# Editing a minibinder against a Vibrio signal-transduction protein

The target was a predicted Vibrio signal-transduction protein containing cAMP-binding and CBS domains, possibly represented here by a single domain.

Target sequence: MVLEKTGENKKTLDIKKYAINLIIDLARIYGLAVECDSSNTEERFTRANERGMLSEDAYKNILNTYQYILMFRQHHQLEALKKGEEPDNHINPDSFGSFERGNLKDAFRIISSLQEAAKVRFAGRM

Starting minibinder: MSIFFKFFKDKENFDKFIKLFYKLFMSNSKDTKLTFEEFLKLIIKSLKYGIKQAKEDGDNGTNLKFLKYMLKLVKEKLKEVEEDDN

This is the structural model for those sequences.
């Protein structure tokens, strides 16, 4: 889990920088490799799986992870608005229970695993 | 993930969900006293913010479509509630 080290967002997680952007970038890499014409993140992964570039398990894992992260961000925004605060992408992990924290750790593990798989498959052609 | 799209296409499912969501929201928010109408307005604001963020992410995927669809349904529900007040 990557936390901000300095500034007013110290000890928070930037879920866009460290999750959402990474998943979208992975989708772009895989989509480009299979010449997918769509800008749809899910379709890019689907086409990569169809072409054998992405295993069934990796495909299901990354899609489920993406949907979970997006749902998690949406909930964070609602909670901020409920308090009369401006929502952002920086989330305080101290506000989570152990179940949610475990889920985020698993999500980051899945993202990292696909990043490593992409490096191996594409040999720095990215 | 498409399962949530399918589930909410049934208006009865949406009505049950949004009323249950309101009940849970109020149960967990003892310091926040909202009418159902005020709750729907808050959800609309949250959905609009989520749509803005999805567009800034540059993702024309299922999440953006789902948020837009939910916004339509919540706006329709709010309109019903406001008409009852007149």
């Amino acid at each position: 889990m990557v936390l901000e080290k300095t500034g007013e967002n110290k000890k928070t997680l930037d879920i866009k920088k460290y999750a959402i952007n990474l998943i979208i970038d992975l989708a772009r890499i895989y989509g480009l490799a299979v010449e997918c014409d769509s800008s749809n993140t899910e379709e890019r992964f689907t086409r990569a799986n169809e072409r054998g570039m992405l295993s069934e398990d990796a495909y299901k894992n990354i899609l489920n992870t993406y949907q979970y992260i997006l749902m998690f961000r949406q909930h964070h925004q609602l909670e901020a608005l409920k308090k009369g605060e401006e929502p952002d992408n920086h989330i305080n992990p101290d506000s989570f229970g152990s179940f949610e924290r475990g889920n985020l750790k698993d999500a980051f593990r899945i993202i990292s695993s696909l990043q490593e798989a992409a490096k191996v498959r594409f040999a720095g052609r990215m | 993930m498409s399962i949530f799209f399918k589930f909410f296409k049934d208006k009865e499912n949406f009505d049950k969900f949004i009323k249950l969501f309101y009940k849970l929201f109020m149960s967990n928010s003892k310091d926040t006293k909202l009418t159902f109408e005020e709750f729907l307005k808050l959800i609309i604001k949250s959905l609009k913010y989520g749509i803005k963020q999805a567009k800034e992410d540059g993702d024309n995927g299922t999440n953006l479509k789902f948020l837009k669809y939910m916004l339509k349904l919540v706006k329709e529900k709010l309109k019903e509630v406001e008409e009852d007040d007149n």

All structures and binding outcomes described here were computed rather than measured.

## Design 1: M1Y/D57Y

The double edit M1Y/D57Y ranked far worse than the starting design, our initial baseline. The model could no longer place the binder reliably. In the baseline, binder M1 only grazed target Q67, whereas D57, on the binder's third helix, formed salt bridges with target K16 and R73 and lay against I20. Putting a bulky, neutral ring in place of that acid seems the likelier problem, though the edits were not separated.

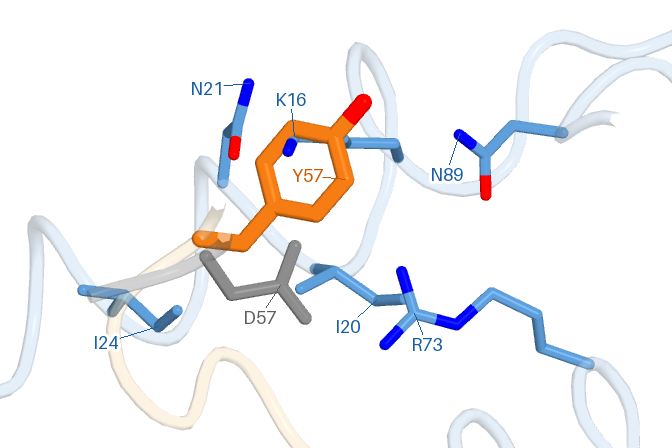
D57Y overlaid on the baseline pose near target K16, I20 and R73, with the old side chain gray, the new one orange and target residues blue. In every panel, a dashed line is a polar contact in that particular model; only those that persist from model to model count as bonds in the text.

## Design 2: A54K

A54K was predicted to diminish binding greatly. Binder A54, also on helix 3, had made only glancing contact with target R73, and the lysine variant had no dependable docking arrangement. A positive charge beside an arginine may have been hard to accommodate in these surroundings.

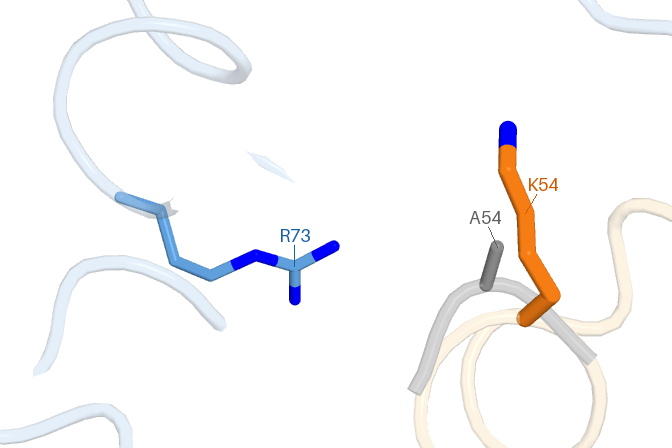
A54K on the binder, shown with target R73.

## Design 3: L67T

With L67T, the modelled interaction got weaker. The leucine, on binder helix 4, had just reached target Q74, while the threonine made no consistent contact. So small a loss hardly explains the result, but threonine is less hydrophobic and less comfortable in a helix, and may have supported the binder's fold less well.

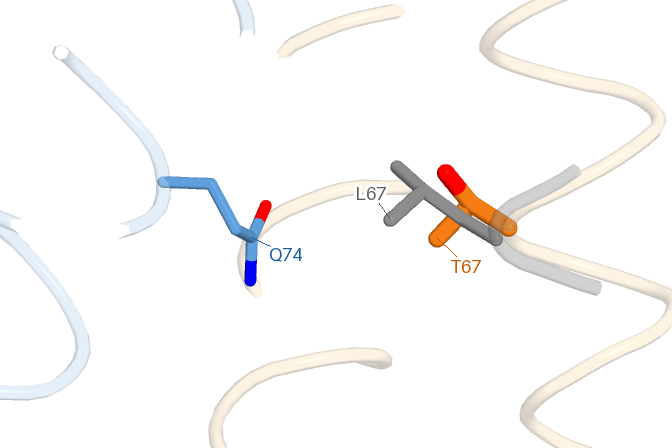
L67T on the binder, shown with target Q74.

## Design 4: A54K/N63F

A54K/N63F ranked better and became the baseline. Binder K54 hydrogen-bonded to target Y66 and rested against L70. On helix 4, N63 had touched only target L70, but the phenylalanine covered both L70 and M71, a sensible match of an aromatic ring to a nonpolar patch. Binder L67 also settled against target Q74.

Since A54K alone had fared so poorly, N63F made the difference in this background, perhaps by anchoring a pose in which the lysine could find partners. Whether the lysine itself helped remained open.

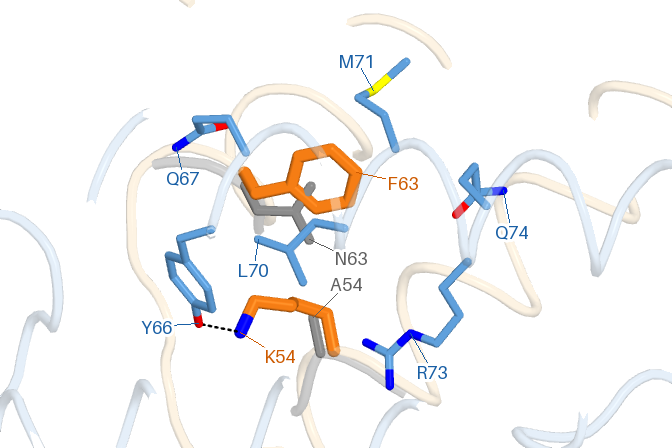
N63F and A54K with target Y66, Q67, L70, M71, R73 and Q74.

## Design 5: D57E

Lengthening the acid with D57E was predicted to boost binding, so the baseline now carried A54K/D57E/N63F. The aspartate had paired with target K16 and R73. The glutamate kept the R73 salt bridge, lay against K16 and I24, and gained a backbone hydrogen bond to target R28.

Nearby, binder Q53 hydrogen-bonded to target R73, and binder N60 made a backbone-to-backbone bond with target S39. The extra methylene probably allowed a better fit without sacrificing the charge, even though binder K54 now sat close to the similarly charged R73.

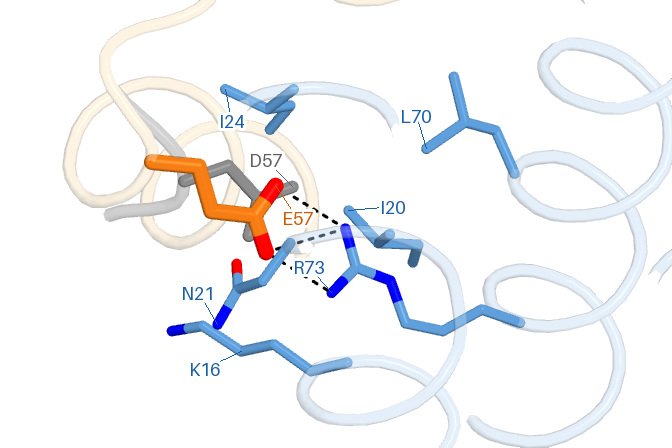
D57E among target K16, I20, N21, I24, L70 and R73.

## Design 6: M1F/Y49R

The modelled interaction became much weaker with M1F/Y49R. No reliable placement emerged. Binder M1 had merely brushed target M71, but Y49, on helix 3, had lain against target Q77 and P87 and hydrogen-bonded to the P87 backbone. Tyrosine rings sit well against proline, and a flexible, charged arginine would be a poor substitute, although this pair could not establish which edit was responsible.

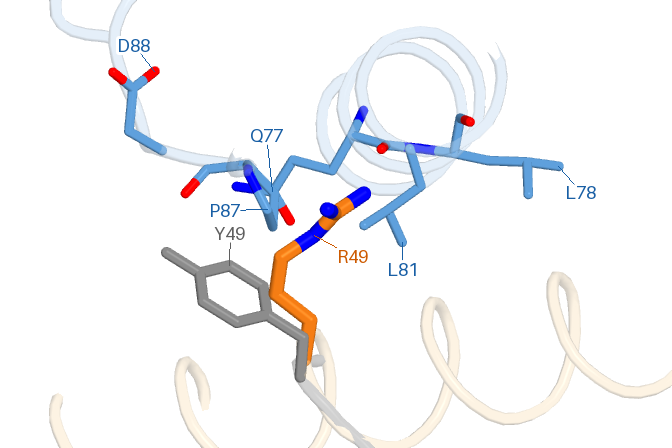
Y49R overlaid on the baseline pose near target Q77, L81, P87 and D88.

## Design 7: N28G

N28G left the ranking essentially unchanged and was not kept. Either residue, at the end of binder helix 2, only skimmed target K82. That lysine lost its hydrogen bond to binder S29 and gained one to the backbone of binder F25, which may have been an even trade.

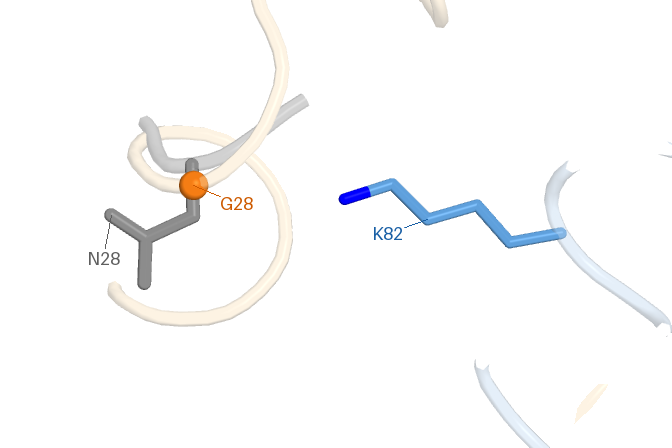
N28G on the binder, shown with target K82.

## Design 8: F21M/S46M

F21M/S46M ranked worse than the baseline. Binder S46, on helix 3, had hydrogen-bonded to target Q74 through both side chain and backbone while touching L78. Methionine still touched both residues but made neither bond. On helix 2, F21M gave up a faint contact with target L78. Binder F63 now reached target Q74, but the lost polar pairing plausibly mattered more; a contribution from F21M could not be excluded.

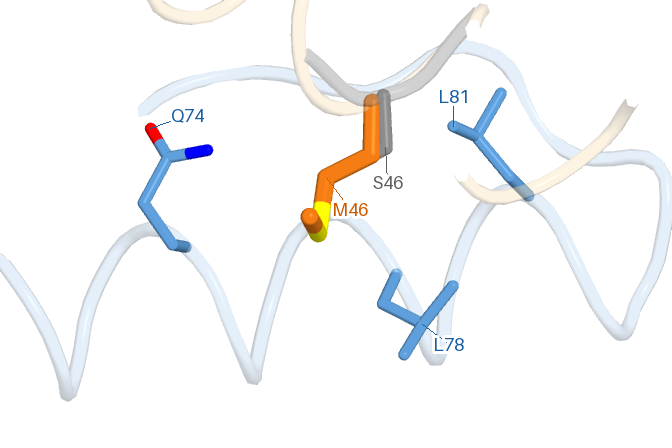
S46M with target Q74, L78 and L81.

## Design 9: S46Y

On its own, S46Y was predicted to diminish binding. The tyrosine kept a hydrogen bond to target Q74 and spread across Q74, Q77, L78 and L81, but the serine's backbone bond disappeared. Binder L42 lost touch with target L78, and the contacts of binder S29 and T32 with target K82 were rearranged. Together with the methionine variant, this suggested that a small side chain at position 46 let the helices sit closely together.

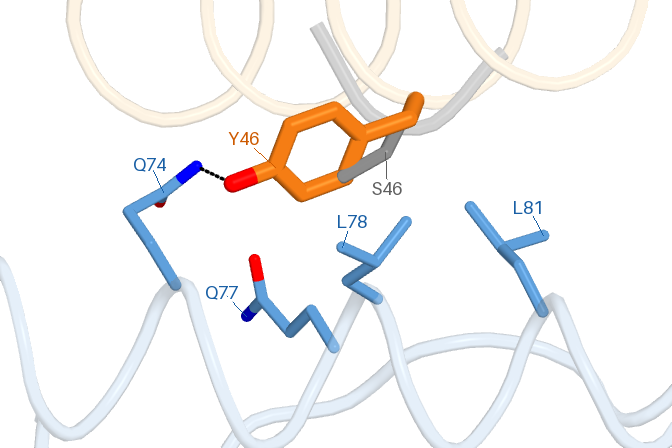
S46Y with target Q74, Q77, L78 and L81.

## Design 10: F25E

F25E made no appreciable difference to predicted binding, and the baseline stood. The phenylalanine on binder helix 2 had leaned on target L78 and K82. Glutamate instead formed a salt bridge and a backbone hydrogen bond with K82, and hydrogen-bonded to target H75. It also approached the negatively charged target E79, while binder S29 lost its bond to K82. The polar gains apparently balanced the repulsion and the lost nonpolar contact.

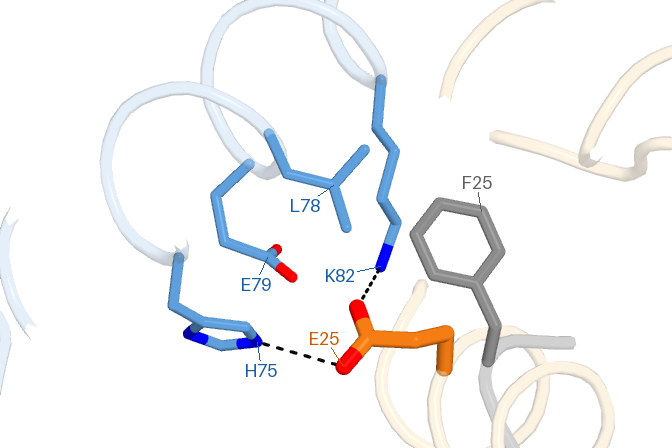
F25E with target H75, L78, E79 and K82.

## Design 11: F25E/Y49R

Combining F25E with Y49R ranked far worse. The model could not settle on a bound arrangement. Because F25E alone had been neutral, Y49R was implicated here, as suspected in design 6. Removing the binder's ring from target Q77 and P87, along with its bond to the P87 backbone, was the likely cause.

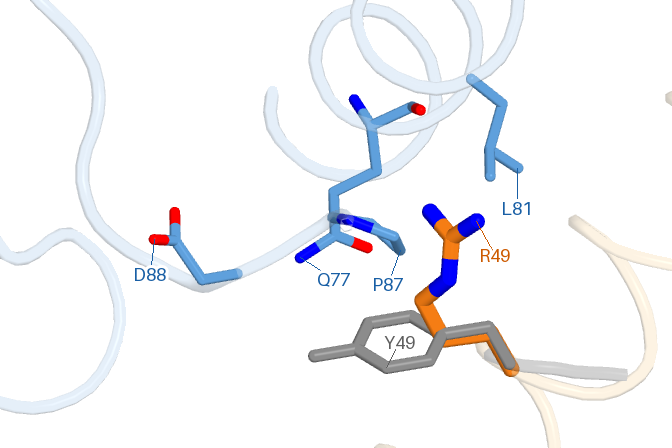
Y49R overlaid on the baseline pose near target Q77, L81, P87 and D88.

## Design 12: S29E/L42R

S29E/L42R was predicted to diminish binding sharply. There was no trustworthy complex to inspect. In the baseline, binder loop residue S29 touched and hydrogen-bonded to target K82, and L42 on helix 3 nestled against target L78, L81 and K82. An arginine there would bring positive charge against leucines and a lysine, which makes it the more natural suspect, but neither edit was tried alone.

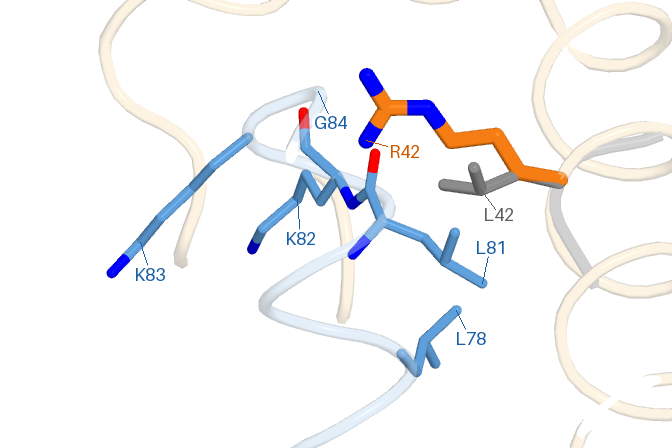
L42R overlaid on the baseline pose near target L78, L81 and K82.

## Design 13: L47A/F63M

The modelled interaction held steady with L47A/F63M, which was not carried forward. Binder position 47 stayed at the fringe of target Q74 as either leucine or alanine. M63 covered target L70 and M71 as F63 had, suggesting that this patch needed a sizeable hydrophobic side chain, though not necessarily an aromatic one.

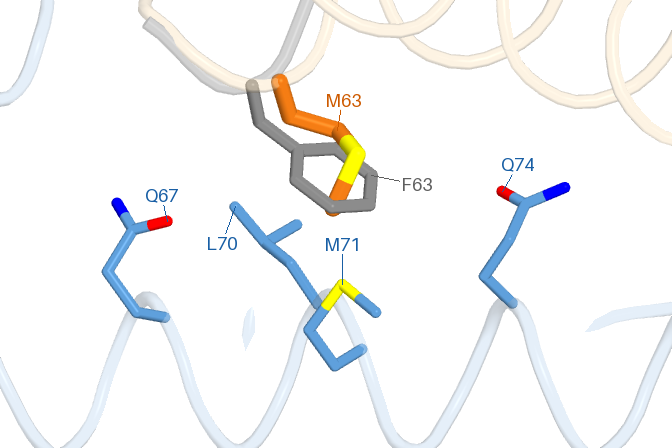
F63M with target Q67, L70, M71 and Q74.

## Design 14: Q53E/F63Y

Q53E/F63Y weakened the modelled interaction. Binder Q53 had hydrogen-bonded to target R73, Q77 and N89. Glutamate kept N89 and made salt bridges with K16 and R73, but let go of Q77. Binder Y63 retained target L70 and M71 and added hydrogen bonds to Q74 and the L70 backbone.

These contacts looked attractive and did not readily explain the result. The cost of stripping water from the new polar groups, or crowding of E53 against binder E57, may have contributed.

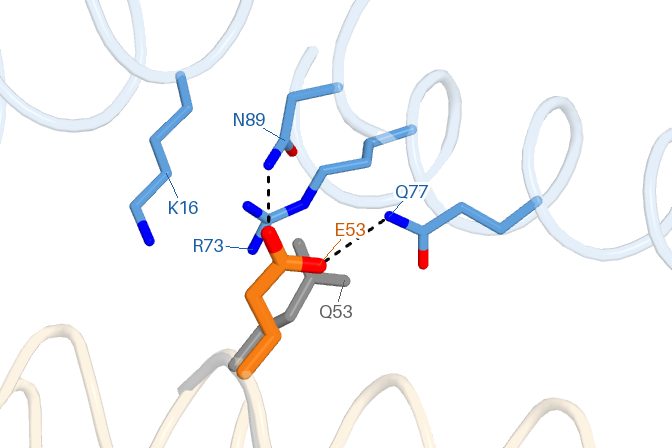
Q53E with target K16, R73, Q77 and N89.

## Design 15: F39I/L78V

The binder edits F39I/L78V ranked worse. Neither position, on helices 3 and 4 respectively, contacted the target consistently before or after. Even so, target K82 lost its hydrogen bond to binder S29 and its contact with T32, and binder L42 parted from the target's L78. Smaller, beta-branched side chains may have disturbed the binder's core and shifted this edge of the interface.

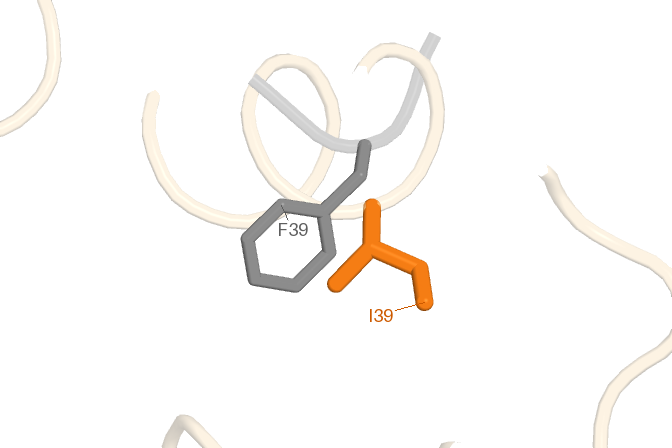
F39I on the binder, with no target residue near enough to be drawn.

## Design 16: Y49N

Predicted binding diminished with Y49N. The asparagine hydrogen-bonded to target Q77 and still touched P87, but lacked the tyrosine's bond to the P87 backbone. Binder Q53 also lost its bond to target R73. As with arginine, the result suggested that this site favored tyrosine's combination of a broad ring and a far-reaching hydroxyl.

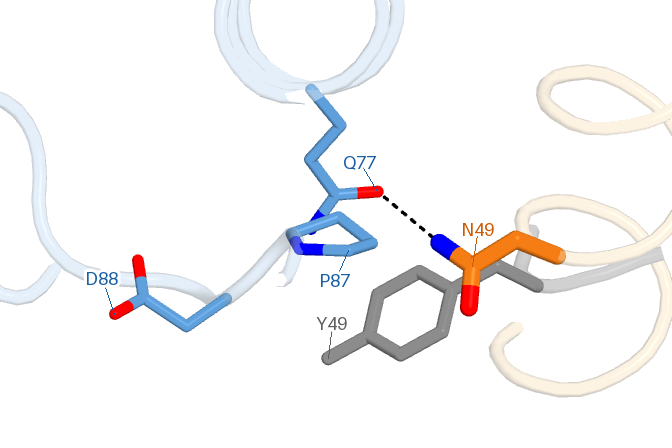
Y49N with target Q77, P87 and D88.

## Design 17: F25W/K45F

F25W/K45F made the modelled interaction far weaker. The binder's placement became uncertain. Binder F25 had rested on target L78 and K82, and binder K45 on target L81. Tryptophan may have been too large, or phenylalanine ill-suited to replace a flexible lysine, but the two effects could not be told apart.

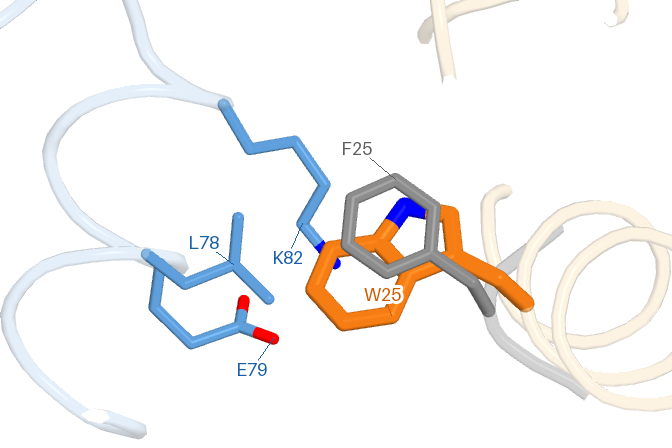
F25W overlaid on the baseline pose near target L78, E79 and K82.

## Design 18: N60Q

N60Q ranked level with the baseline and was not adopted. In the loop between binder helices 3 and 4, glutamine exchanged the asparagine's side-chain hydrogen bond to target S39 for simple contact. The backbone-to-backbone bond survived, which may be why the edit mattered so little.

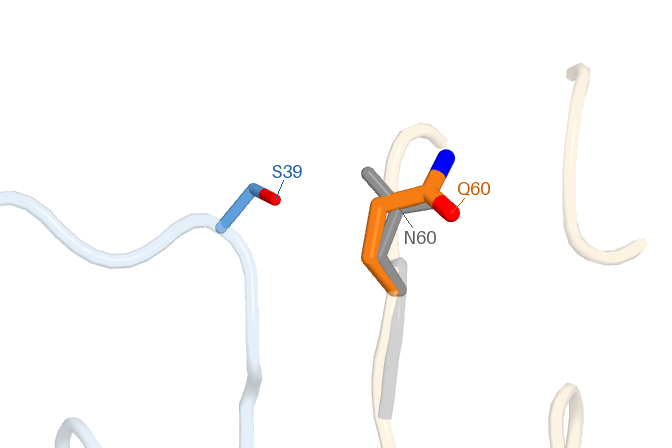
N60Q on the binder, shown with target S39.

## The final design

The best overall was design 5, carrying A54K/D57E/N63F. It ranked far better than the starting design, and its interface was predicted with confidence.

Final minibinder: MSIFFKFFKDKENFDKFIKLFYKLFMSNSKDTKLTFEEFLKLIIKSLKYGIKQKKEEGDNGTFLKFLKYMLKLVKEKLKEVEEDDN

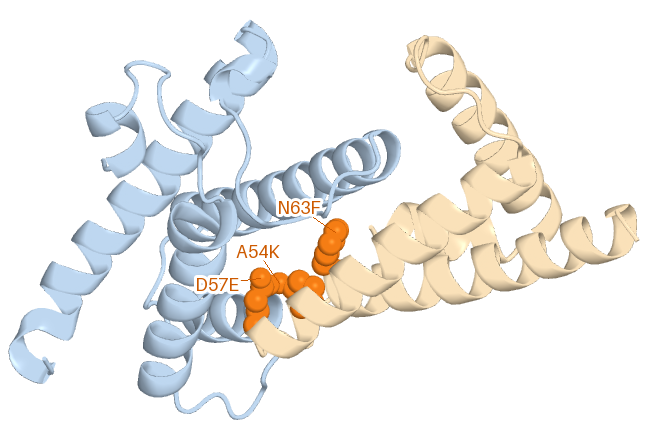
The final complex, with the target pale blue, the binder pale orange and side chains that differ from the start as orange spheres.

## What this target wants from a binder

The predictions favored a binder whose third helix followed the target helix running from Y66 to K82. At one end, target L78, L81 and K82 were met by binder L42 and its neighbors F25, I43 and K45, mostly nonpolar partners, although position 25 also tolerated glutamate. In the middle, the preferred residues were a small hydrogen-bonding serine at binder position 46, facing target Q74, and tyrosine at 49, facing Q77 and P87.

At the other end, the basic patch around target K16 and R73 favored an acid at binder position 57, glutamate over aspartate, with Q53 linking target R73, Q77 and N89. Target L70 and M71 favored a hydrophobic residue at binder position 63, either phenylalanine or, alongside L47A, methionine. Binder K54 reached target Y66 and L70 but succeeded only with such a neighbor. Binder D59 and N60 secured the loop to target T41, Y66 and S39.

The predictions argued against enlarging binder S46, replacing Y49 with arginine or asparagine, and shrinking the binder's hydrophobic residues at 67 or at 39 and 78 together. Paired edits also cast doubt on a positive charge at 42, an aromatic ring at 57 and extra bulk at 25 and 45. Additional hydrogen bonds or salt bridges did not by themselves earn a better ranking.